# A nanobody against the helical face of a DUF2470 domain

A glutamate sat in the middle of this site, an acidic side chain on a helical face otherwise lined with methionines, histidines and other hydrophobic and charged residues. The target was a bacterial DUF2470 domain-containing protein, and the binder a 117-residue nanobody. Nothing was tested at the bench: every structure and every effect on binding came from a model.

Target sequence: MAKKTLHTWEIDEIVQHMNEDHEDSLLLYARHHGGHTDAIEATLIDISQEACTLCIKALEGIKSVTIRLKRPVSDIKEAERGMVEMHFDALQGESFKSLERDLNAND

Starting nanobody: QVQLQESGGGLVEAGGSLRLSCLGSGLTDTIFEMGWFRQAPGKEREFVASILNWFGSTNYADSVKGRFTISRDNAKNTVYLQMSSLKPEDTAVYYCAGATGRDFDVWGQGTQVTVSS

Backbone model:
């Protein structure tokens, strides 16, 4: 059976939800996975089977960044799991022990 | 801190149905995934079902697929496990669990489910 790809309505829902409720996660993706430690804002523009595209704002300007997903995603369930995993990977990789404590214990 | 309290356990005939509830209190916004686990006497605790808090994606153990449904009501901070077509093999203490990180690290006290043959 052929593998499905994300439908337009799935992409729209993922993009809307991440931008509305998970701006902190998008910033973590930009800084850790994208390597743009100077990013101060990030928004999700698009997601495909293998990558997501962020618009990031740094002090010196705005640019587009493509971040490869660790695993291909073909539906919202796979995308949700992957984006949650990327969130936690970014917390570990940035050595944010105090930030990780805040996220796990409060708020 | 987060606290979880299960309810809805009891004795039920094989083929019957039961709904478990898990009420969360405290800093529940820190939970990214809620799940149900079970442990029968003399056995290791095993995964039953989970639901992610971002988009509501679900996952089920093969032994319960098609019989159990996990759902949540964010307004009530409550996760449900609807169990149907129950078998004696489903007899166990059922635990609600929450993940505030990569692993389930918050646990309820458990509720007994007993399925008579």
């Amino acid at each position: 059976m052929a593998k499905k790809t994300l439908h337009t309505w799935e992409i729209d829902e993922i993009v809307q939800h991440m931008n509305e409720d998970h701006e902190d996660s998008l910033l973590l993706y930009a800084r850790h996975h994208g390597g743009h430690t100077d990013a101060i804002e990030a928004t999700l523009i698009d997601i495909s089977q293998e990558a997501c595209t962020l618009c990031i704002k740094a002090l010196e300007g705005i640019k587009s960044v493509t971040i490869r997903l660790k695993r291909p995603v073909s539906d919202i369930k796979e995308a949700e799991r992957g984006m949650v995993e990327m969130h936690f990977d970014a917390l570990q990789g940035e050595s944010f022990k105090s930030l990780e404590r805040d996220l796990n214990a409060n708020d | 801190q987060v606290q979880l309290q299960e309810s809805g356990g009891g004795l039920v005939e094989a083929g019957g149905s039961l709904r478990l509830s898990c009420l969360g209190s405290g800093l529940t916004d820190t939970i990214f995934e809620m799940g149900w686990f079970r442990q029968a006497p003399g056995k290791e605790r095993e995964f039953v079902a989970s639901i992610l808090n971002w988009f509501g994606s679900t996952n089920y153990a093969d032994s319960v697929k098609g019989r159990f449904t996990i759902s949540r009501d964010n307004a009530k901070n409550t996760v449900y496990l609807q169990m149907s077509s129950l078998k004696p093999e489903d007899t166990a203490v059922y635990y609600c669990a929450g993940a505030t990180g990569r692993d389930f690290d918050v646990w309820g006290q458990g509720t007994q489910v007993t399925v008579s043959s």

Positions were counted sequentially along each chain, not by an antibody numbering scheme.

In the starting model, the nanobody's CDR2 wrapped around that glutamate, the target's E80, and hydrogen-bonded to it through the backbone of W54, F55, G56 and S57. Nearby, the binder's E33 in CDR1 formed a salt bridge with the target's R81. The binder's F32 and R102, the latter in CDR3, met the target's F88. Each step was made on the running best and compared with it.

## The CDR2 tip and its flanks

Step 1. Applied to the starting binder, W to Q at position 54 was predicted to be highly detrimental to binding. The tryptophan had lain against the target's M18, H22, E80, M83, V84 and H87, with its backbone hydrogen-bonded to H17 and E80. With glutamine, the model found no reliable way to dock the nanobody. A smaller, polar side chain probably could not cover the surface that the broad indole had, and W54 stayed.

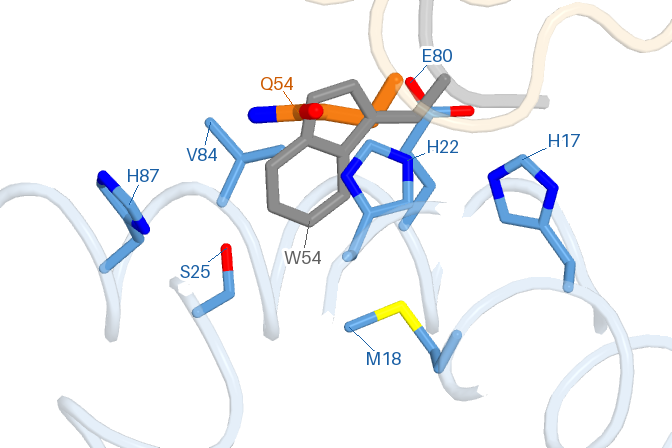
W to Q at position 54, with the old side chain in gray, the new one in orange and the target's residues, including M18, H22, V84 and H87, in blue. In every panel, a dashed line is a polar contact in that particular model; the text goes by what most predictions agree on, which may be fewer bonds.

Step 2. When introduced into the binder, L to M at position 52 improved predicted binding. Leucine had rested against the target's E80 and R81; methionine kept that footing and also reached V84. Its longer, unbranched chain seemed better able to follow the helix surface. This design became the running best.

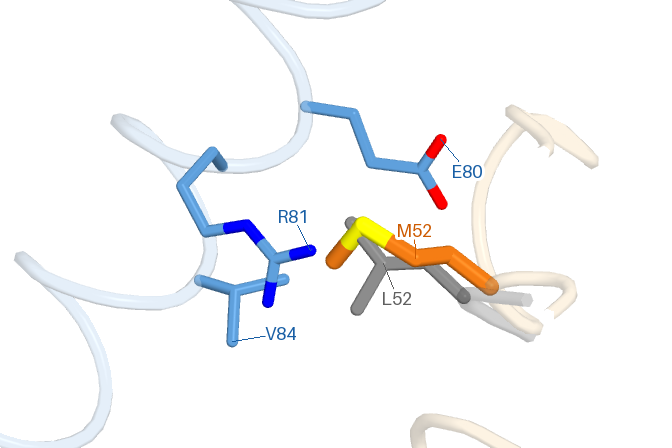
L to M at position 52, beside the target's E80, R81 and V84.

Step 3. As for S to I at position 57, it weakened predicted affinity. Serine had sat against the target's K77 and bonded to E80 through both its backbone and its side chain. Isoleucine lost all of this and touched I76 instead. Elsewhere, the binder's M52 came away from V84 and its R102 lost a hydrogen bond to the target's Q92. The new hydrophobic contact apparently did not make up for the polar ones, so serine was kept.

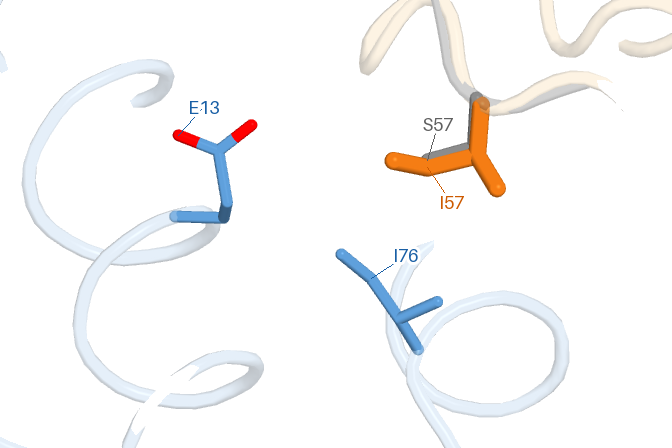
S to I at position 57, with the old binder laid onto the new pose and the target's E13 and I76 drawn.

Step 4. At the same site, S to L at position 57 was predicted to be very harmful to binding. Serine's contacts with the target's K77 and E80 gave way to a complex that could not be modelled with confidence. Like isoleucine, leucine added bulk and offered no hydroxyl, which may explain why it too was dropped.

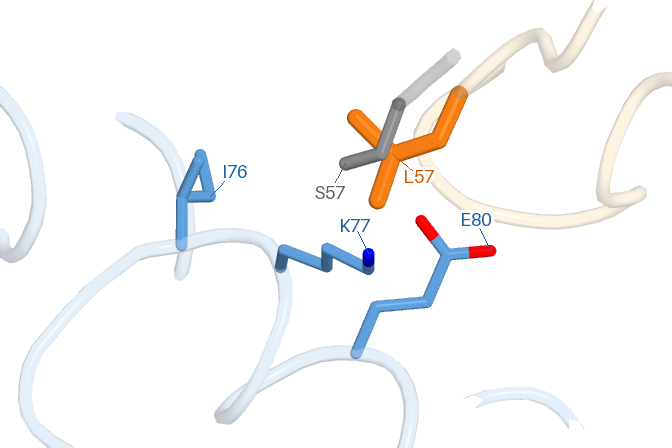
S to L at position 57, near the target's I76, K77 and E80.

Step 5. Introducing N to Y at position 53 improved modelled binding. Both residues only grazed the target's E80, and the binder's M52 actually lost its contact with V84, so the contacts did not explain the gain. The tyrosine joined M52 in the running best.

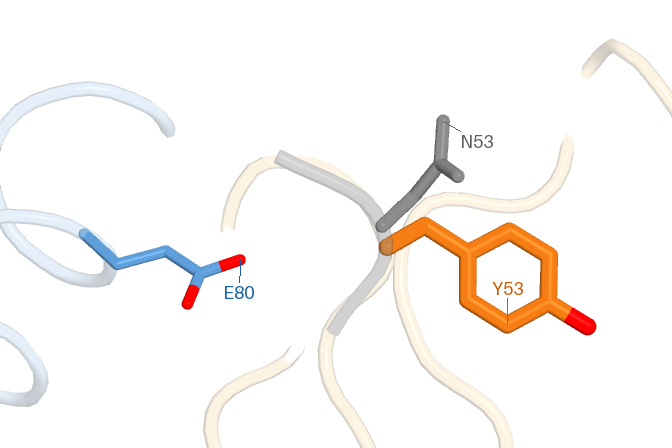
N to Y at position 53, with the target's E80.

## Around F88 and along the helix

Step 6. The swap of F to G at position 32 sharply weakened predicted affinity. In the running best, this CDR1 phenylalanine had leaned on the target's V84, H87 and F88, whereas glycine scarcely reached F88. The binder's R102 also lost its hold on F88 and Q92. The ring therefore seemed both to cover a hydrophobic patch and to help seat the neighbouring CDR3, and it was retained.

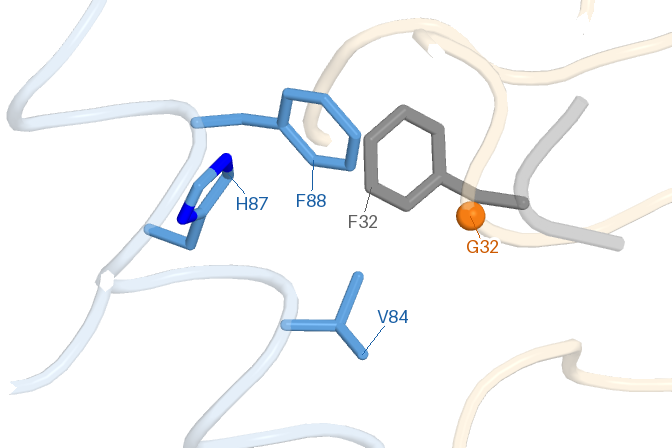
F to G at position 32, facing the target's V84, H87 and F88.

Step 7. Applied to the running best, S to R at position 57 was predicted to be strongly detrimental. Arginine formed a salt bridge with the target's E13 and touched I76, but gave up serine's contacts with K77 and E80. The binder's M52 gained a contact with K77, while its T58 lost a backbone hydrogen bond to that lysine, F32 left H87 and R102 left F88. Every larger residue tried here had fared worse, suggesting that the loop needed a small hydrogen-bonding side chain to sit properly on E80. Serine stayed.

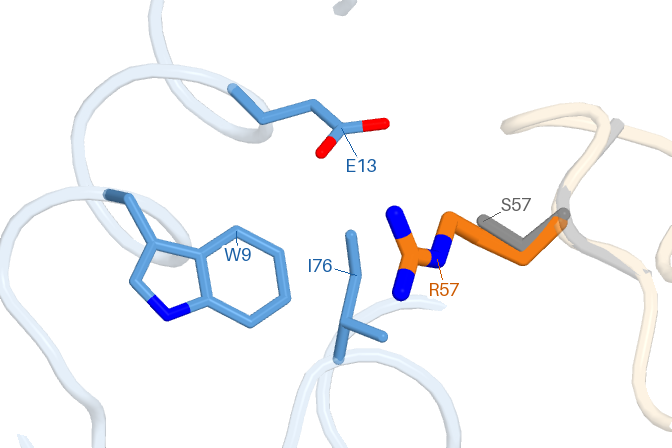
S to R at position 57, with the old binder laid onto the new pose and the target's W9, E13 and I76 drawn.

Step 8. When introduced together, F to Y at position 55 and R to L at position 102 greatly impaired predicted binding. The phenylalanine had nestled among the target's I14, H17, M18, I76 and E80; tyrosine kept this arrangement except for M18. Leucine at 102 still touched F88, added E85 and removed a positive charge from near the target's K70, but it forfeited arginine's salt bridge with D89 and hydrogen bond to Q92. Either swap could have contributed, and neither was carried forward.

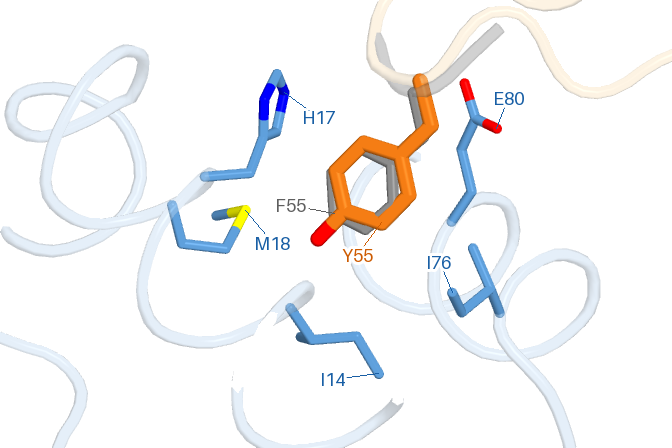
F to Y at position 55, among the target's I14, H17, M18, I76 and E80.

Step 9. The pairing of N to Y at position 59 with D to Y at position 103 improved predicted affinity. Asparagine 59 had touched only the target's K77, while tyrosine extended to R81 as well, and the binder's M52 regained V84. An aromatic ring can lie well along the long side chains of lysine and arginine, which offered a plausible reason. Position 103, in CDR3, made no lasting target contact before or after, but the swaps were not tested separately and neither could be given the credit. Both entered the running best.

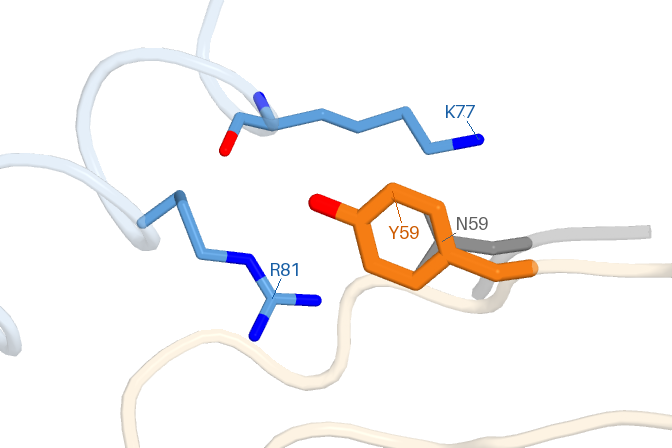
N to Y at position 59, alongside the target's K77 and R81.

## The CDR2 loop around E80

Step 10. Applied to this updated binder, F to A at position 55 was predicted to be severely detrimental. The ring had occupied the space bounded by the target's I14, H17, M18 and I76, next to E80, and without it no dependable pose emerged. Alanine's methyl group presumably left that largely hydrophobic space unfilled. F55 was kept.

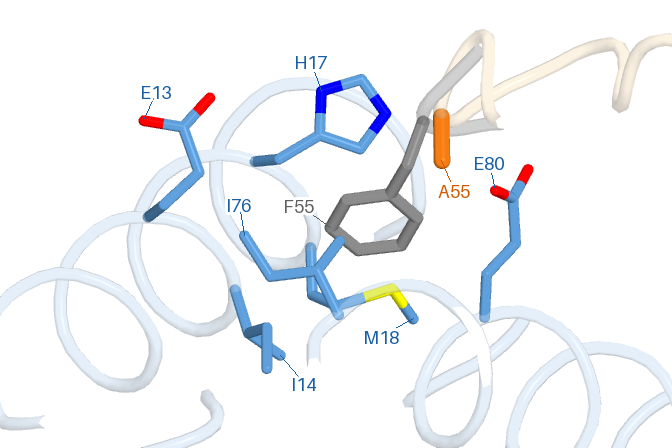
F to A at position 55, with the variant laid onto the earlier design's pose and the target's I14, H17, M18, I76 and E80 among the residues drawn.

Step 11. When introduced, T to S at position 58 had essentially no effect on predicted binding. Both residues hydrogen-bonded to the target's K77 through the backbone, so threonine's extra methyl group appeared to matter little. The running best kept T58.

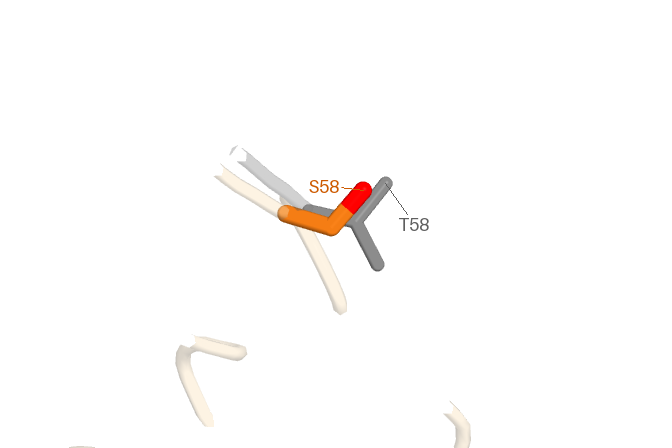
T to S at position 58, with no target residue close enough to be drawn.

Step 12. As for Y to S at position 53, it left predicted affinity about as it was. Serine, like tyrosine, only brushed the target's E80, and the binder's F32 picked up a contact with V84. Tyrosine stayed, although this result argued against its ring being the reason for the gain in step 5.

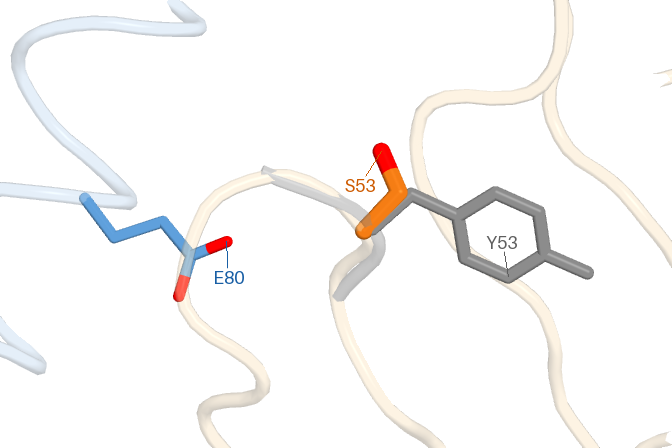
Y to S at position 53, with the target's E80.

Step 13. Applied together, Y to L at position 53 and Y to G at position 59 were predicted to be highly detrimental. Leucine remained at the fringe of the target's E80, while glycine lost R81 and hardly met K77. The binder's F32 gained V84, but W54 lost a contact with the target's S25, and R102 lost its bond to Q92 and lay near the like-charged K70. Given the tolerance at 53 in step 12, removing the ring at 59 was the likelier cause, though it was not isolated. Both tyrosines were retained.

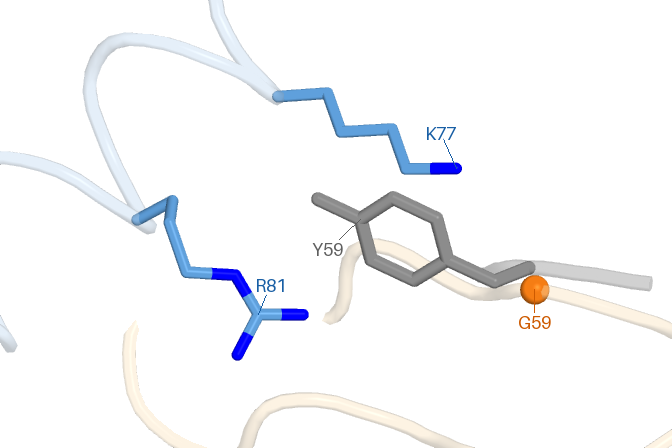
Y to G at position 59, beside the target's K77 and R81.

Step 14. In combination, F to Y at position 55 and G to N at position 101 greatly impaired modelled binding. The tyrosine added a hydrogen bond to the backbone of the target's I14 but again lost M18, and the binder's W54 lost S25. Asparagine 101, like the glycine, made only glancing contact with the target's F88. Both designs carrying Y55 had now fared badly, hinting that a hydroxyl fitted this hydrophobic space poorly, but each had carried a second swap. The pair was discarded.

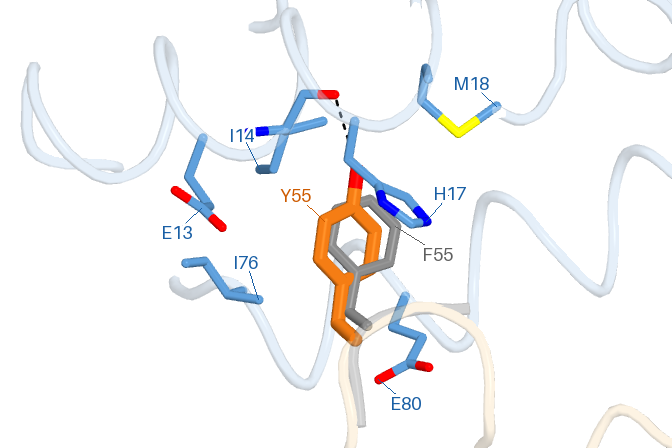
F to Y at position 55, surrounded by the target's E13, I14, H17, M18, I76 and E80.

## The CDR3 edge and the CDR2 core

Step 15. The swap of R to I at position 102 weakened predicted affinity. Arginine had lain across the target's F88 while forming a salt bridge with D89 and a hydrogen bond to Q92. Isoleucine kept F88 and added E85, but could make neither polar interaction. Hydrophobic contact alone seemed insufficient at this edge, and arginine stayed.

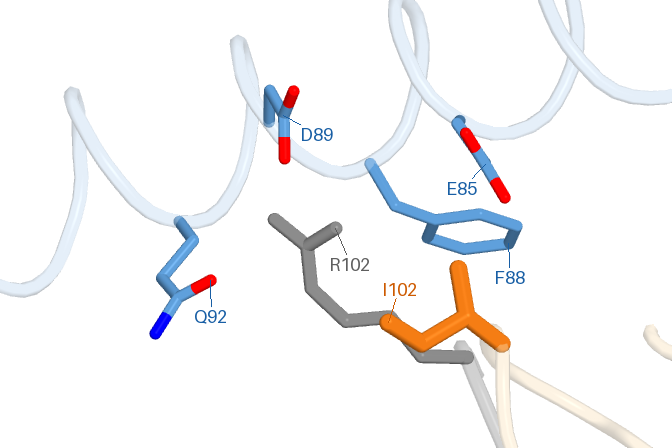
R to I at position 102, near the target's E85, F88, D89 and Q92.

Step 16. Applied to the running best, W to L at position 54 was predicted to be very damaging to binding. Tryptophan had spanned the target's M18, H22, S25, E80, M83, V84 and H87, and with leucine the model could not settle on a trustworthy complex. Since a polar and a nonpolar replacement had both ended this way, the indole's size and flat shape probably mattered more than hydrophobicity alone. W54 remained.

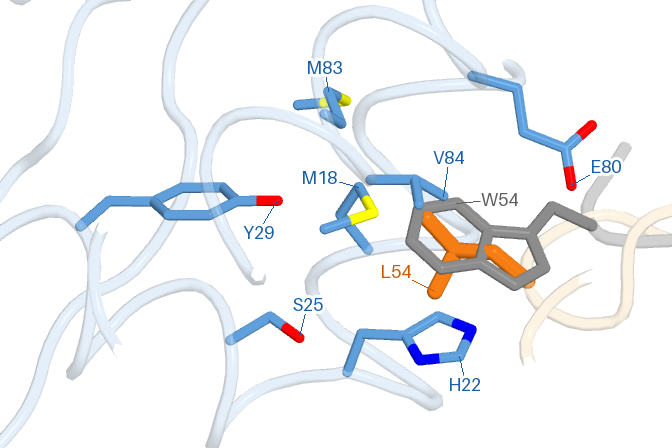
W to L at position 54, with target residues including M18, H22, S25, M83 and V84.

Step 17. When introduced, R to G at position 102 impaired predicted binding. Glycine kept no steady contact with the target, giving up F88, D89 and Q92. The binder's F32 shifted from H87 to V84, and W54 lost S25. The setback was of the same order as with isoleucine, which suggested that arginine's value lay mainly in its polar end. It was kept.

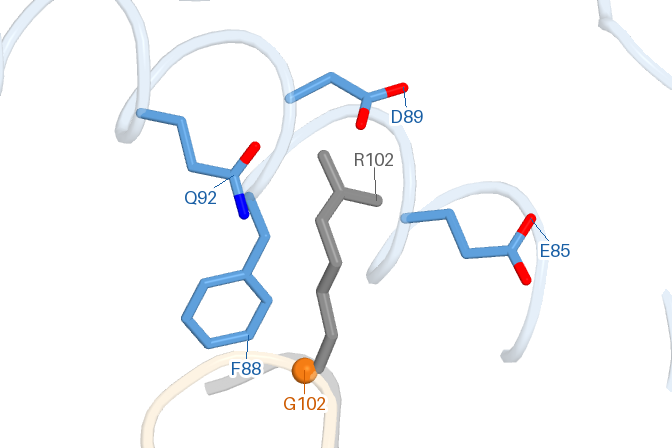
R to G at position 102, opposite the target's E85, F88, D89 and Q92.

Step 18. As for M to L at position 52, a return to the starting residue, it sharply weakened predicted affinity. Leucine still met the target's E80 and R81 but fell short of V84, and the binder's W54 lost S25. This supported step 2 in a different background, although reach to V84 was probably not the whole explanation, since step 5 had improved while losing that contact. Methionine stayed.

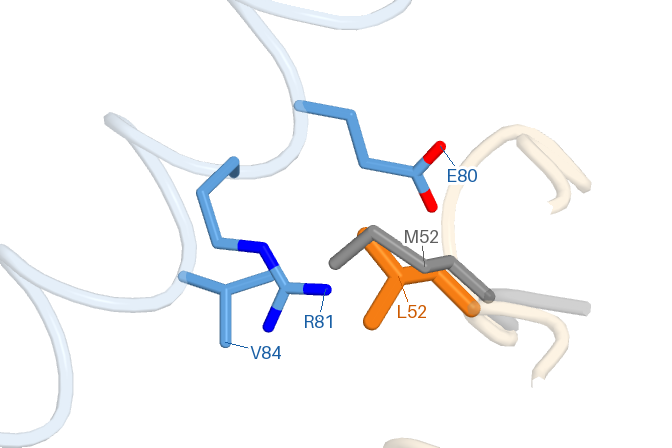
M to L at position 52, against the target's E80, R81 and V84.

Step 19. Applied to the running best, M to R at position 52 was predicted to be strongly detrimental. Arginine touched the target's E80 without forming a salt bridge, and lost R81 and V84. The binder's E33 and Y59 also lost their interactions with R81, and W54 lost S25. A positive charge beside the target's own arginine may have disturbed everything gathered around it, and the swap was rejected.

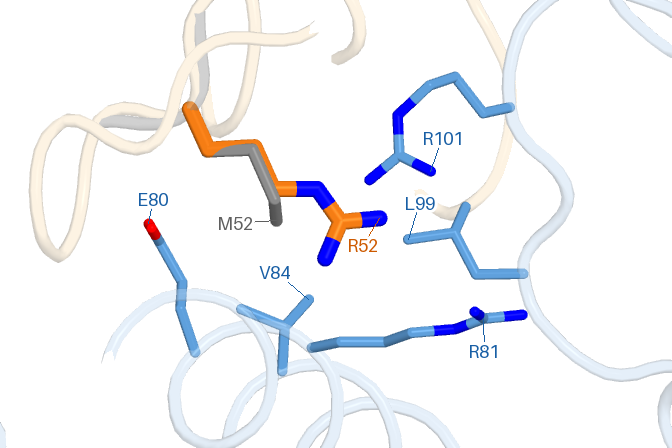
M to R at position 52, with the old binder laid onto the new pose and target residues including E80, R81 and V84 drawn.

## The resulting complex

The best design overall came from step 9. It carried L to M at position 52, N to Y at positions 53 and 59, and D to Y at position 103. It was predicted to bind far better than the starting nanobody, with a confidently modelled interface.

Final nanobody: QVQLQESGGGLVEAGGSLRLSCLGSGLTDTIFEMGWFRQAPGKEREFVASIMYWFGSTYYADSVKGRFTISRDNAKNTVYLQMSSLKPEDTAVYYCAGATGRYFDVWGQGTQVTVSS

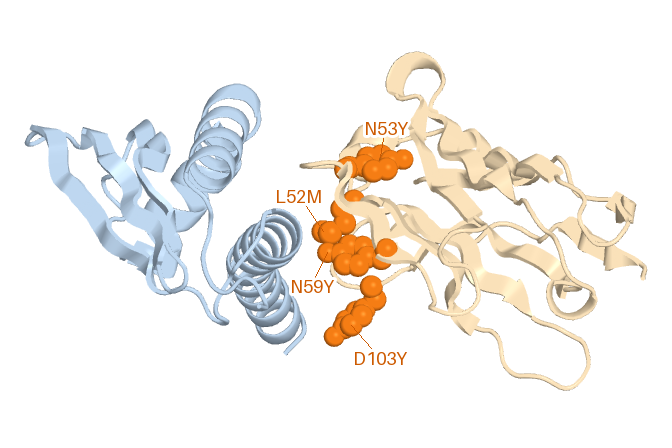
The whole final complex, with the target in pale blue, the binder in pale orange and the side chains that differ from the start as orange spheres.

## What this target wanted

The predictions favored a CDR2 loop bonded closely to the target's E80, with large aromatics at its tip: tryptophan at binder position 54 against M18, H22, M83, V84 and H87, and phenylalanine at 55 among I14, H17, M18 and I76. Position 57 did best as a small serine that could bond to E80. Along the target's K77, R81 and V84, the models preferred a flexible, uncharged methionine at 52 and probably a tyrosine at 59, with the binder's E33 paired to R81. Around the target's F88, they favored phenylalanine at 32 and an arginine at 102 able to reach D89 and Q92.

Binder positions 53 and 58 accepted serine with little predicted change, and the contribution of Y103 remained unresolved. The predictions disfavored shrinking the aromatics at 32, 54 or 55, adding bulk at 57, placing leucine or arginine at 52, and removing the polar reach of R102. Tyrosine at 55 was suspect, though never tested alone. New salt bridges or hydrogen bonds did not rescue modelled binding when established contacts were lost along the way.